Side-chain substitutions in a nanobody against a DUF1330 domain-containing protein

The target, a DUF1330 domain-containing protein: MSSILPNDEALRALASNPDESIVVMLNLLKFRGEEGAQAYGRYMKNVSKILEARGARVVYSGKATELLVGDETWDAIILVEYPSRKVFLEMINSPEYQKAHVDREQGLERTVLYAMSSMGEGERFSK

The starting nanobody, numbered sequentially along its chain: EVQLVESGGGVVQPGGSLRLSCVASRIIISKSVMAWYRQTPGNQRDWLATIGTDGKTTYADSVKGRFTVSRDNAKNTVYLQMNSLRPEDTALYYCRDQKSGYWGQGTLVTVSS

The two are predicted to dock like this:
């Protein structure tokens, strides 16, 4: 399921990023119906222990309700904080995560996974 | 609420060593993942090391081999042993409880000749 996993180019870009600060992973989620939502629930239950063991934490989760602007629909968003990009990479390459990932693949029709750097106070979007 | 108090910072020459301490209260450090970060002015706090509940340690490449994280459960204290210090190690050093997300106040390390 290559559409659910980062490709090799994206993984190399993440690994080569010199930013060692906290990284937040943005997850946009579209479930495969009710059965998909249930499978994703099993994934989250299992992965929460893996996250905790590596010092990661869920900092926000929410169900999408009203689409106010745009035309793409999503079911949920989850923000997960990791101590660093290296810690995230070590987690996704671990045997325990790869075992848990099966339920993620079964749960999702489509997804977006973005690595986010937190903006400091007064930091601007423009270069 | 969780309180973390770092100490052991100071001025040291290049090639020197320092041992930082982080005394925790209102948490049991052996039941939490603890981490060390450092910050220079105008930058984000950079991750240095993590010690897990099982005692497993992980290090940023920039400090691997020079820095060692450890803990003393009886004193509820996490340590960062810093060896072979360089001027670029000059920073404010923080410990963090990864379970709660709380930070200590920081301790300043200055490496200068």
């Amino acid at each position: 399921m290559s559409s659910i996993l980062p490709n090799d180019e994206a993984l190399r870009a993440l690994a080569s990023n010199p930013d060692e600060s906290i990284v937040v992973m943005l997850n946009l989620l579209k479930f495969r119906g009710e059965e998909g939502a249930q499978a994703y629930g099993r994934y989250m239950k299992n992965v929460s222990k893996i996250l905790e063991a590596r010092g990661a934490r869920v900092v926000y989760s929410g169900k999408a309700t009203e689409l106010l602007v745009g035309d793409e629909t999503w079911d949920a968003i989850i923000l997960v904080e990791y101590p660093s990009r290296k810690v995230f990479l070590e987690m996704i390459n671990s045997p325990e995560y790869q075992k848990a990932h099966v339920d993620r693949e079964q749960g999702l029709e489509r997804t977006v996974l973005y690595a986010m750097s937190s903006m400091g106070e007064g930091e601007r979007f423009s270069k | 609420e969780v309180q973390l108090v770092e100490s052991g910072g100071g001025v040291v020459q290049p090639g020197g060593s320092l041992r930082l301490s982080c005394v925790a209260s209102r948490i049991i450090i052996s039941k939490s993942v603890m981490a060390w970060y450092r910050q220079t002015p105008g930058n984000q706090r950079d991750w240095l090391a993590t010690i897990g509940t099982d005692g497993k340690t992980t290090y940023a490449d920039s400090v691997k081999g020079r820095f060692t994280v450890s803990r003393d459960n009886a004193k509820n204290t996490v340590y960062l042993q810093m060896n072979s210090l360089r001027p670029e190690d000059t920073a404010l050093y923080y410990c963090r409880d990864q379970k709660s997300g709380y930070w200590g106040q920081g301790t300043l390390v200055t490496v200068s000749s």

All structures here were modeled, and every binding effect is a prediction rather than a measurement.

Round 1 introduced Thr58 to Leu in CDR2, and the result was an improvement in predicted binding. Threonine had only grazed the target's Glu90, whereas leucine packed against Lys86, Val87 and Glu90 on one target helix. The longer, nonpolar side chain probably suited the valine and the aliphatic stems of its charged neighbors. The binder's Val33 and Tyr37 also gained packing on the target's Arg54 and Pro83, respectively. This variant became the parent sequence.

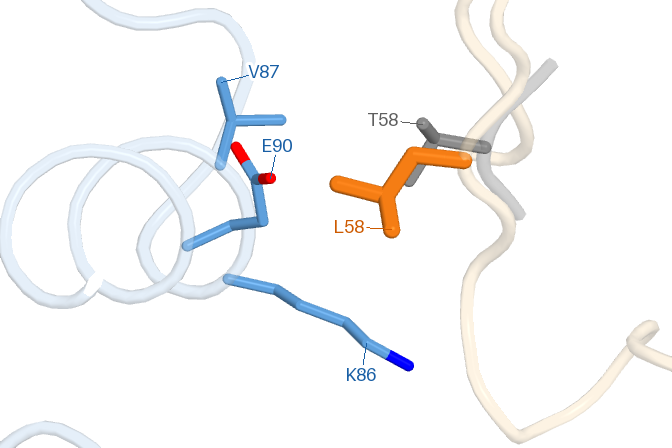
Thr58 to Leu, with the old side chain in gray, the new one in orange and the target's Lys86, Val87 and Glu90 in blue. Dashes in these pictures mark polar contacts in a single prediction; a bond that most other predictions lack is treated as absent in the text.

Round 2 tried Val33 to Thr in CDR1, and modeled binding rose. Valine had rested on the target's Ala53, Arg54 and Gly55, where a helix gives way to a loop. Threonine still packed on the latter two and hydrogen-bonded to the backbone of Glu52 and Ala53, while the binder's Arg96 gained contact with the target's Ile22. A helix end exposes backbone carbonyls, so it may have preferred a hydroxyl to a methyl group. Thr33 was carried forward.

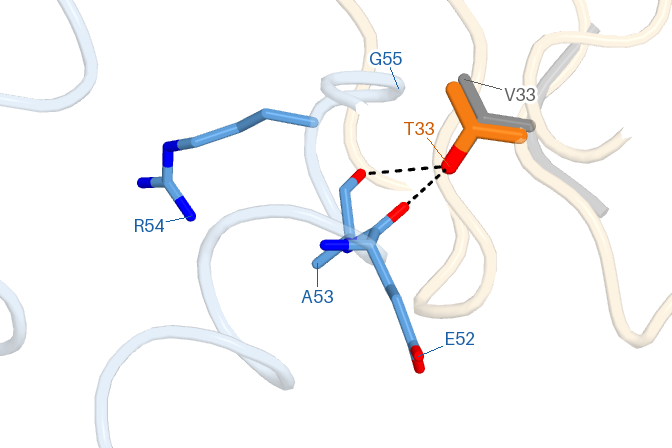
Val33 to Thr beside the target's Glu52, Ala53, Arg54 and Gly55.

In round 3, Leu58 to Met amounted to a neutral change in the predictions. Methionine covered the same target residues, Lys86, Val87 and Glu90, suggesting that either flexible hydrophobic side chain could serve. Leucine stayed.

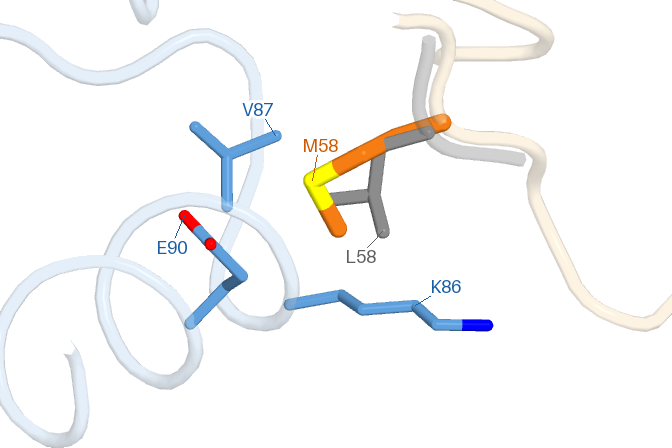
Leu58 to Met against the target's Lys86, Val87 and Glu90.

Round 4 paired Ile28 to Ser in CDR1 with Gln98 to Met in CDR3, leaving predicted affinity about as it was. Neither residue at position 28 made lasting contact with the target. Methionine kept glutamine's packing on the target's Gly55 and Pro83 but lost its hydrogen bond to the Gly55 backbone, which therefore seemed dispensable. Neither substitution was kept.

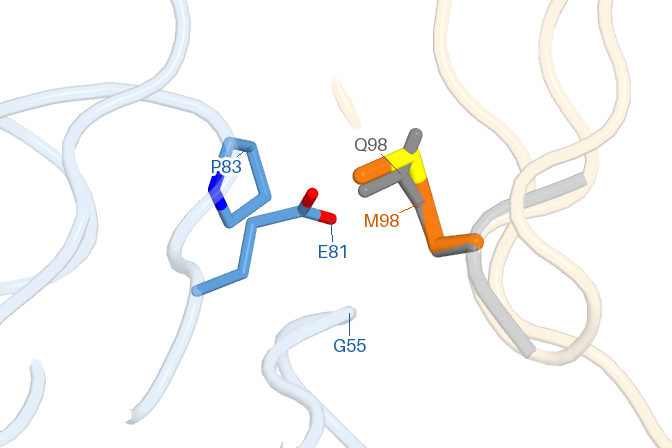
Gln98 to Met near the target's Gly55, Glu81 and Pro83.

Round 5 introduced Thr33 to Asp with Gly101 to Gln in CDR3, and a steep decline in predicted binding followed. The variant could not be placed reliably on the target. Aspartate would bring a negative charge to the backbone carbonyls that threonine had bonded, and glutamine would add bulk where glycine had just brushed the target's Arg57. Either could have been responsible, and both were dropped.

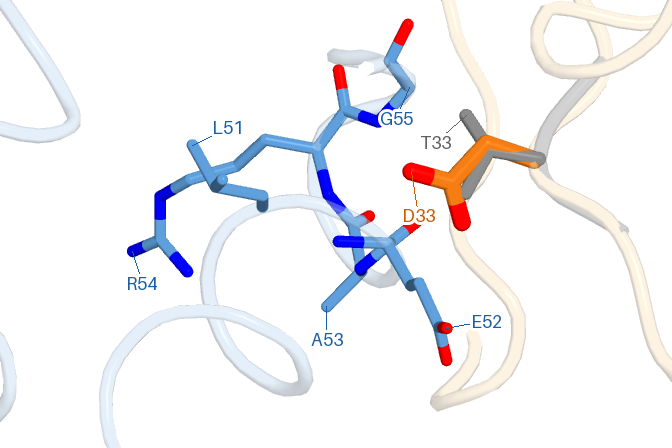
Thr33 to Asp, laid onto the earlier design's pose, with target residues Leu51 through Gly55.

Round 6 tried Lys99 to Val in CDR3, and modeled binding fell sharply, leaving no dependable binding mode. Lysine had made only glancing contact with the target's Arg57, so the contacts did not explain the loss. A beta-branched residue may have altered the shape of this short loop. Lys99 was retained.

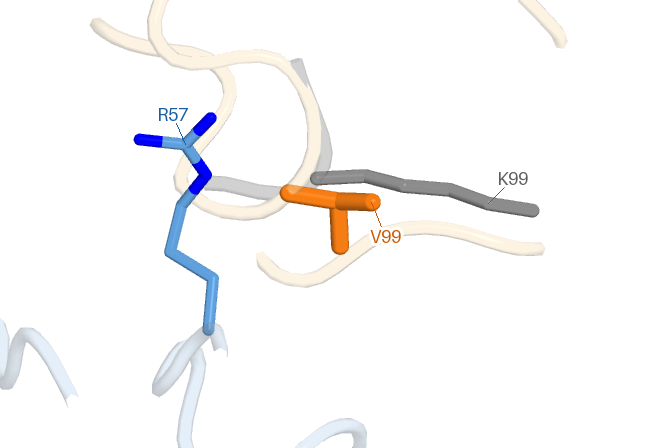
Lys99 to Val, laid onto the earlier design's pose, near the target's Arg57.

In round 7, Thr33 to Ile together with Gln98 to Trp was a major predicted setback, and the complex became uncertain. Both original residues had packed on the target's Gly55 and hydrogen-bonded to nearby backbone. Two larger, more hydrophobic side chains may have crowded that spot, though their effects could not be separated. The parent sequence stood.

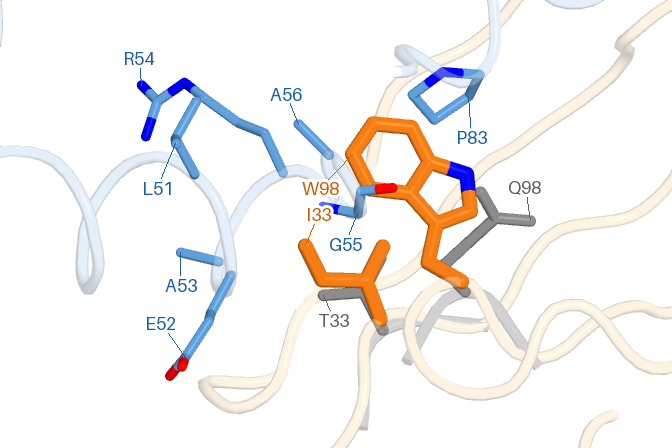
Gln98 to Trp and Thr33 to Ile, laid onto the earlier design's pose, with the target's Leu51 through Ala56 and Pro83.

Round 8 made Thr33 to Lys alone, which greatly weakened predicted affinity and gave no trustworthy placement. A long, positive side chain probably had too little room where threonine had nestled against the target's helix end, and it would also lie near the target's Arg54. It was discarded.

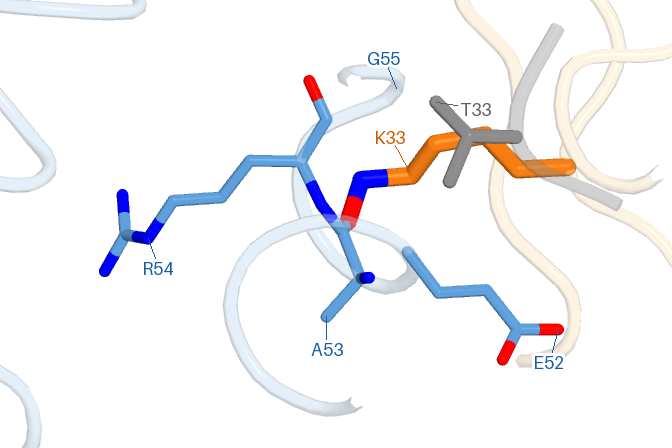
Thr33 to Lys beside the target's Glu52, Ala53, Arg54 and Gly55.

Round 9 introduced Tyr59 to Leu in CDR2, with no real shift in predicted binding. Both residues hydrogen-bonded to the target's Lys86 through their own backbone, an interaction that needs no aromatic ring. Tyrosine remained.

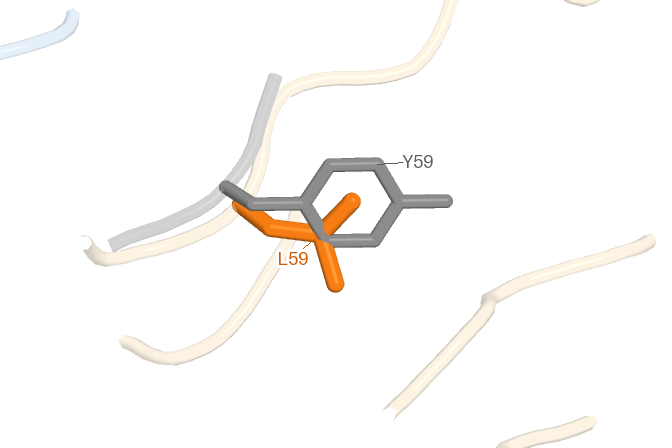
Tyr59 to Leu, with no target residue close enough to be drawn.

Round 10 tried Tyr59 to Asn with Arg96 to Pro in CDR3, and modeled binding dropped steeply, without a convincing complex. Arginine had packed on the target's Ile22 and formed a salt bridge with Glu81, despite the like charge of nearby Arg57. Proline could not supply that bridge and would constrain the backbone, making it the likelier culprit, although Asn59 was never tested alone. Neither was adopted.

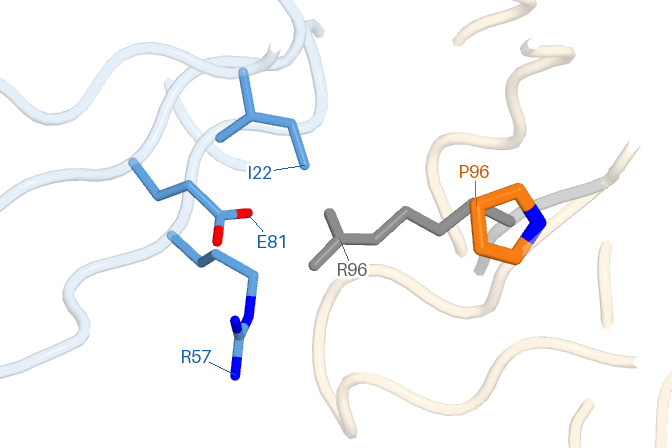
Arg96 to Pro, laid onto the earlier design's pose, with the target's Ile22, Arg57 and Glu81.

In round 11, Leu58 to Ile with Arg96 to Phe came out as a large predicted setback, with no reliable orientation on the target. Phenylalanine would leave the target's Glu81 without its charged partner, while isoleucine, branching closer to the backbone, might fit the target's Val87 patch less well than leucine. The blame could not be assigned, and the pair was rejected.

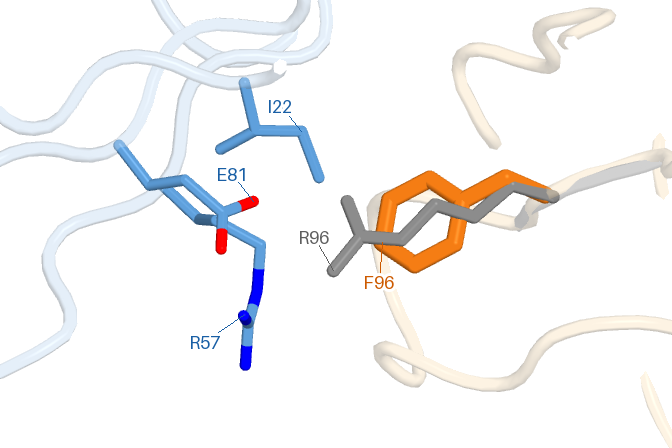
Arg96 to Phe, laid onto the earlier design's pose, with the target's Ile22, Arg57 and Glu81.

Round 12 made Gly101 to Ser, which severely weakened predicted affinity and left the binding mode unresolved. Glycine's faint contact with the target's Arg57 offered little explanation. CDR3 may need a backbone conformation here that only glycine adopts easily, which would also fit round 5. Glycine stayed.

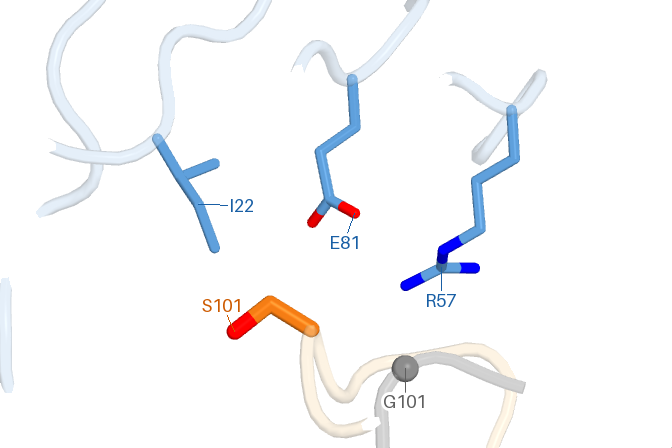
Gly101 to Ser with the target's Ile22, Arg57 and Glu81.

Round 13 introduced Thr53 to Arg in CDR2, and the result was a large decline in predicted binding. Threonine had lightly touched the target's Ala53, whereas arginine formed a salt bridge with the target's Glu52. That favorable-looking contact did not account for the outcome; perhaps the bulk kept CDR2 from settling against the helix. Thr53 was kept.

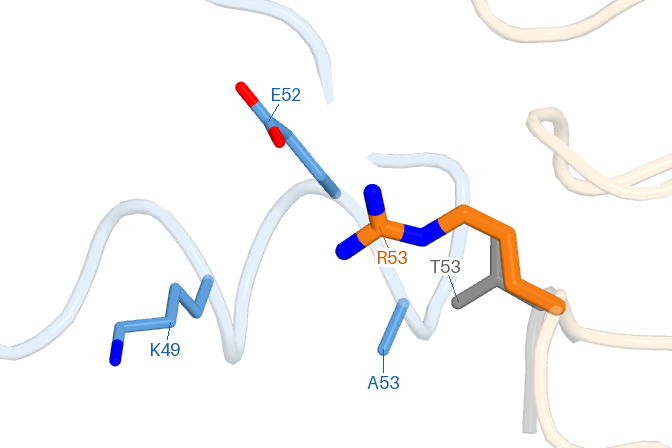
Thr53 to Arg near the target's Lys49, Glu52 and Ala53.

Round 14 tried Ile28 to Ser with Thr33 to Ala, and modeled binding rose. Position 28 again had no persistent target contact. Alanine gave up threonine's hydrogen bonds and only skimmed target residues Glu52 through Gly55, but the binder's Thr53 now packed on the target's Ala53 and made a backbone-to-backbone hydrogen bond with it. A smaller residue at 33 plausibly let CDR2 approach more closely, though neither substitution was isolated. Both entered the parent sequence.

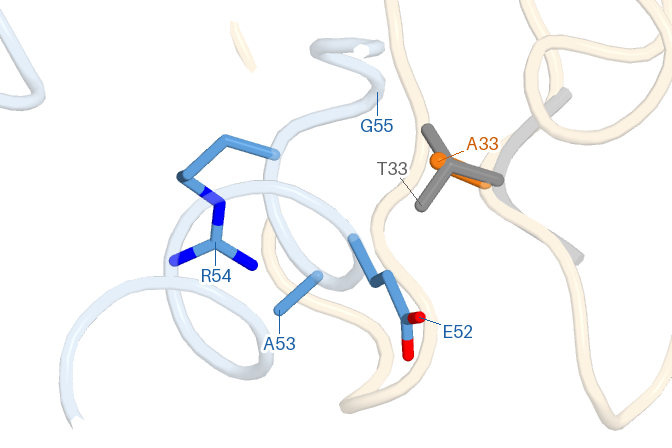
Thr33 to Ala beside the target's Glu52, Ala53, Arg54 and Gly55.

In round 15, the binder's Gly52 to Glu in CDR2 was a severe predicted setback, yielding no credible complex. Glycine had sat at the edge of contact with the target's Ala53, and a long, charged side chain probably could not fit there. Glycine was retained.

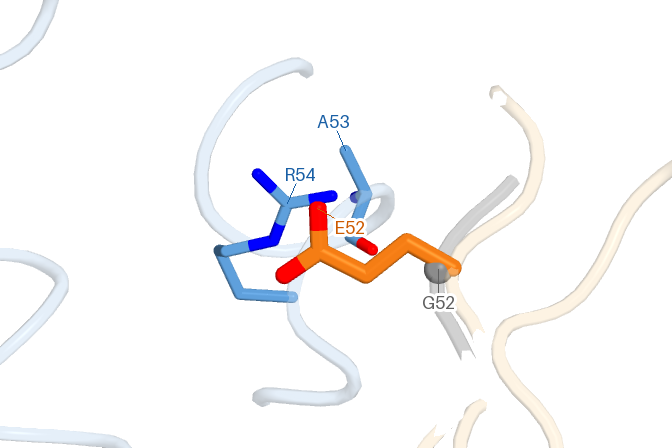
The binder's Gly52 to Glu, laid onto the earlier design's pose, near the target's Ala53 and Arg54.

Round 16 made Lys31 to Asn in CDR1, leaving predicted affinity essentially unchanged. Neither side chain engaged the target consistently, so the lost charge appeared to matter little. The substitution was not kept.

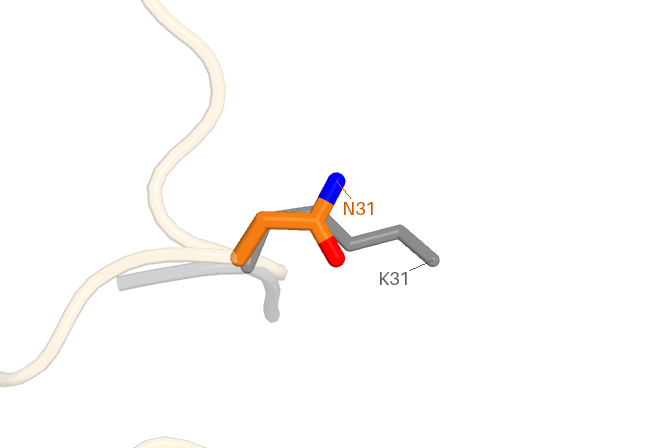
Lys31 to Asn, with no target residue near enough to be drawn.

Round 17 introduced Ser100 to Trp in CDR3, and predicted binding declined. Like serine, tryptophan scarcely reached the target's Arg57, while the binder's Thr53 lost its packing and backbone hydrogen bond with the target's Ala53. The large ring may have shifted the binder without gaining anything in return. Serine stayed.

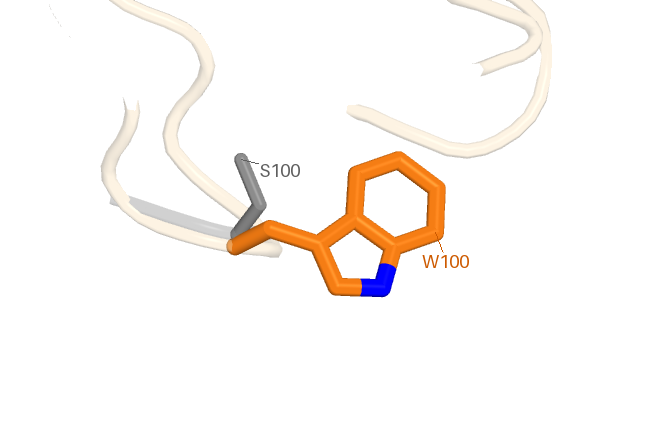
Ser100 to Trp, with no target residue close enough to be drawn.

Round 18 tried Tyr59 to Phe, and modeled binding held steady. The backbone hydrogen bond to the target's Lys86 persisted, as it had with leucine, so the tyrosine hydroxyl seemed unimportant. The parent sequence was unchanged.

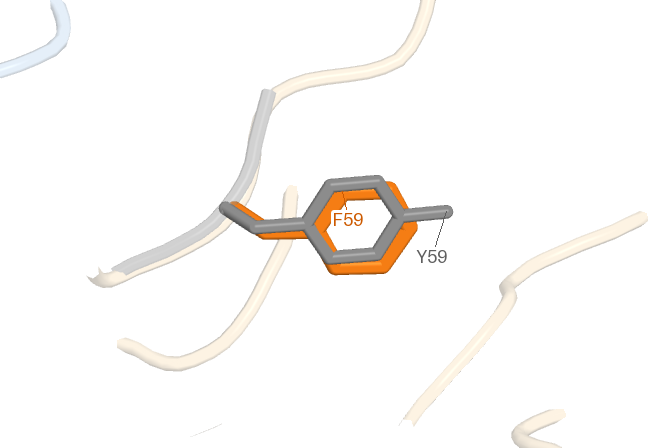
Tyr59 to Phe, with no target residue near enough to be drawn.

The best design was that of round 14, carrying Ile28 to Ser, Val33 to Ala and Thr58 to Leu. It was predicted to bind far better than the starting nanobody, with a confidently modeled interface.

Its sequence: EVQLVESGGGVVQPGGSLRLSCVASRISISKSAMAWYRQTPGNQRDWLATIGTDGKTLYADSVKGRFTVSRDNAKNTVYLQMNSLRPEDTALYYCRDQKSGYWGQGTLVTVSS

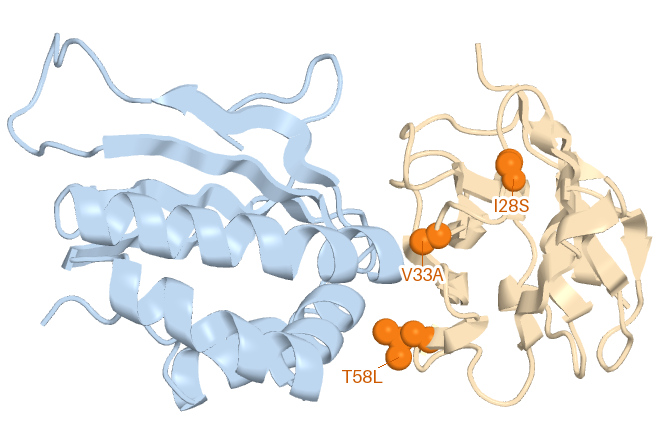
The whole final complex, with the target in pale blue, the binder in pale orange and the side chains that differ from the start as orange spheres.

Much of that interface rested on framework residues that were never varied. The binder's Tyr37 and Trp103 packed on the target's Ile22, Trp47 covered Pro83, Ser84, Lys86 and Val87, and Gln44 hydrogen-bonded to Asp19 and Ser21. The binder's Asp61 and, in CDR2, Asp54 formed salt bridges with the target's Lys86 and Arg54, respectively.

On that foundation, the predictions favored leucine or methionine at binder position 58, against the target's Val87 patch. At the helix end around the target's Ala53, they favored a small residue at binder position 33, with Gly52 and Thr53 preserved for a close backbone approach. Arg96 looked worth keeping opposite the target's Glu81, although it was only replaced in paired substitutions. Positions 31 and 59 were tolerant, and 98 appeared to accept methionine. The predictions argued against long, charged side chains at 33, 52 and 53, even when one offered a salt bridge, and against disturbing Lys99, Ser100 or Gly101, however little they touched the target.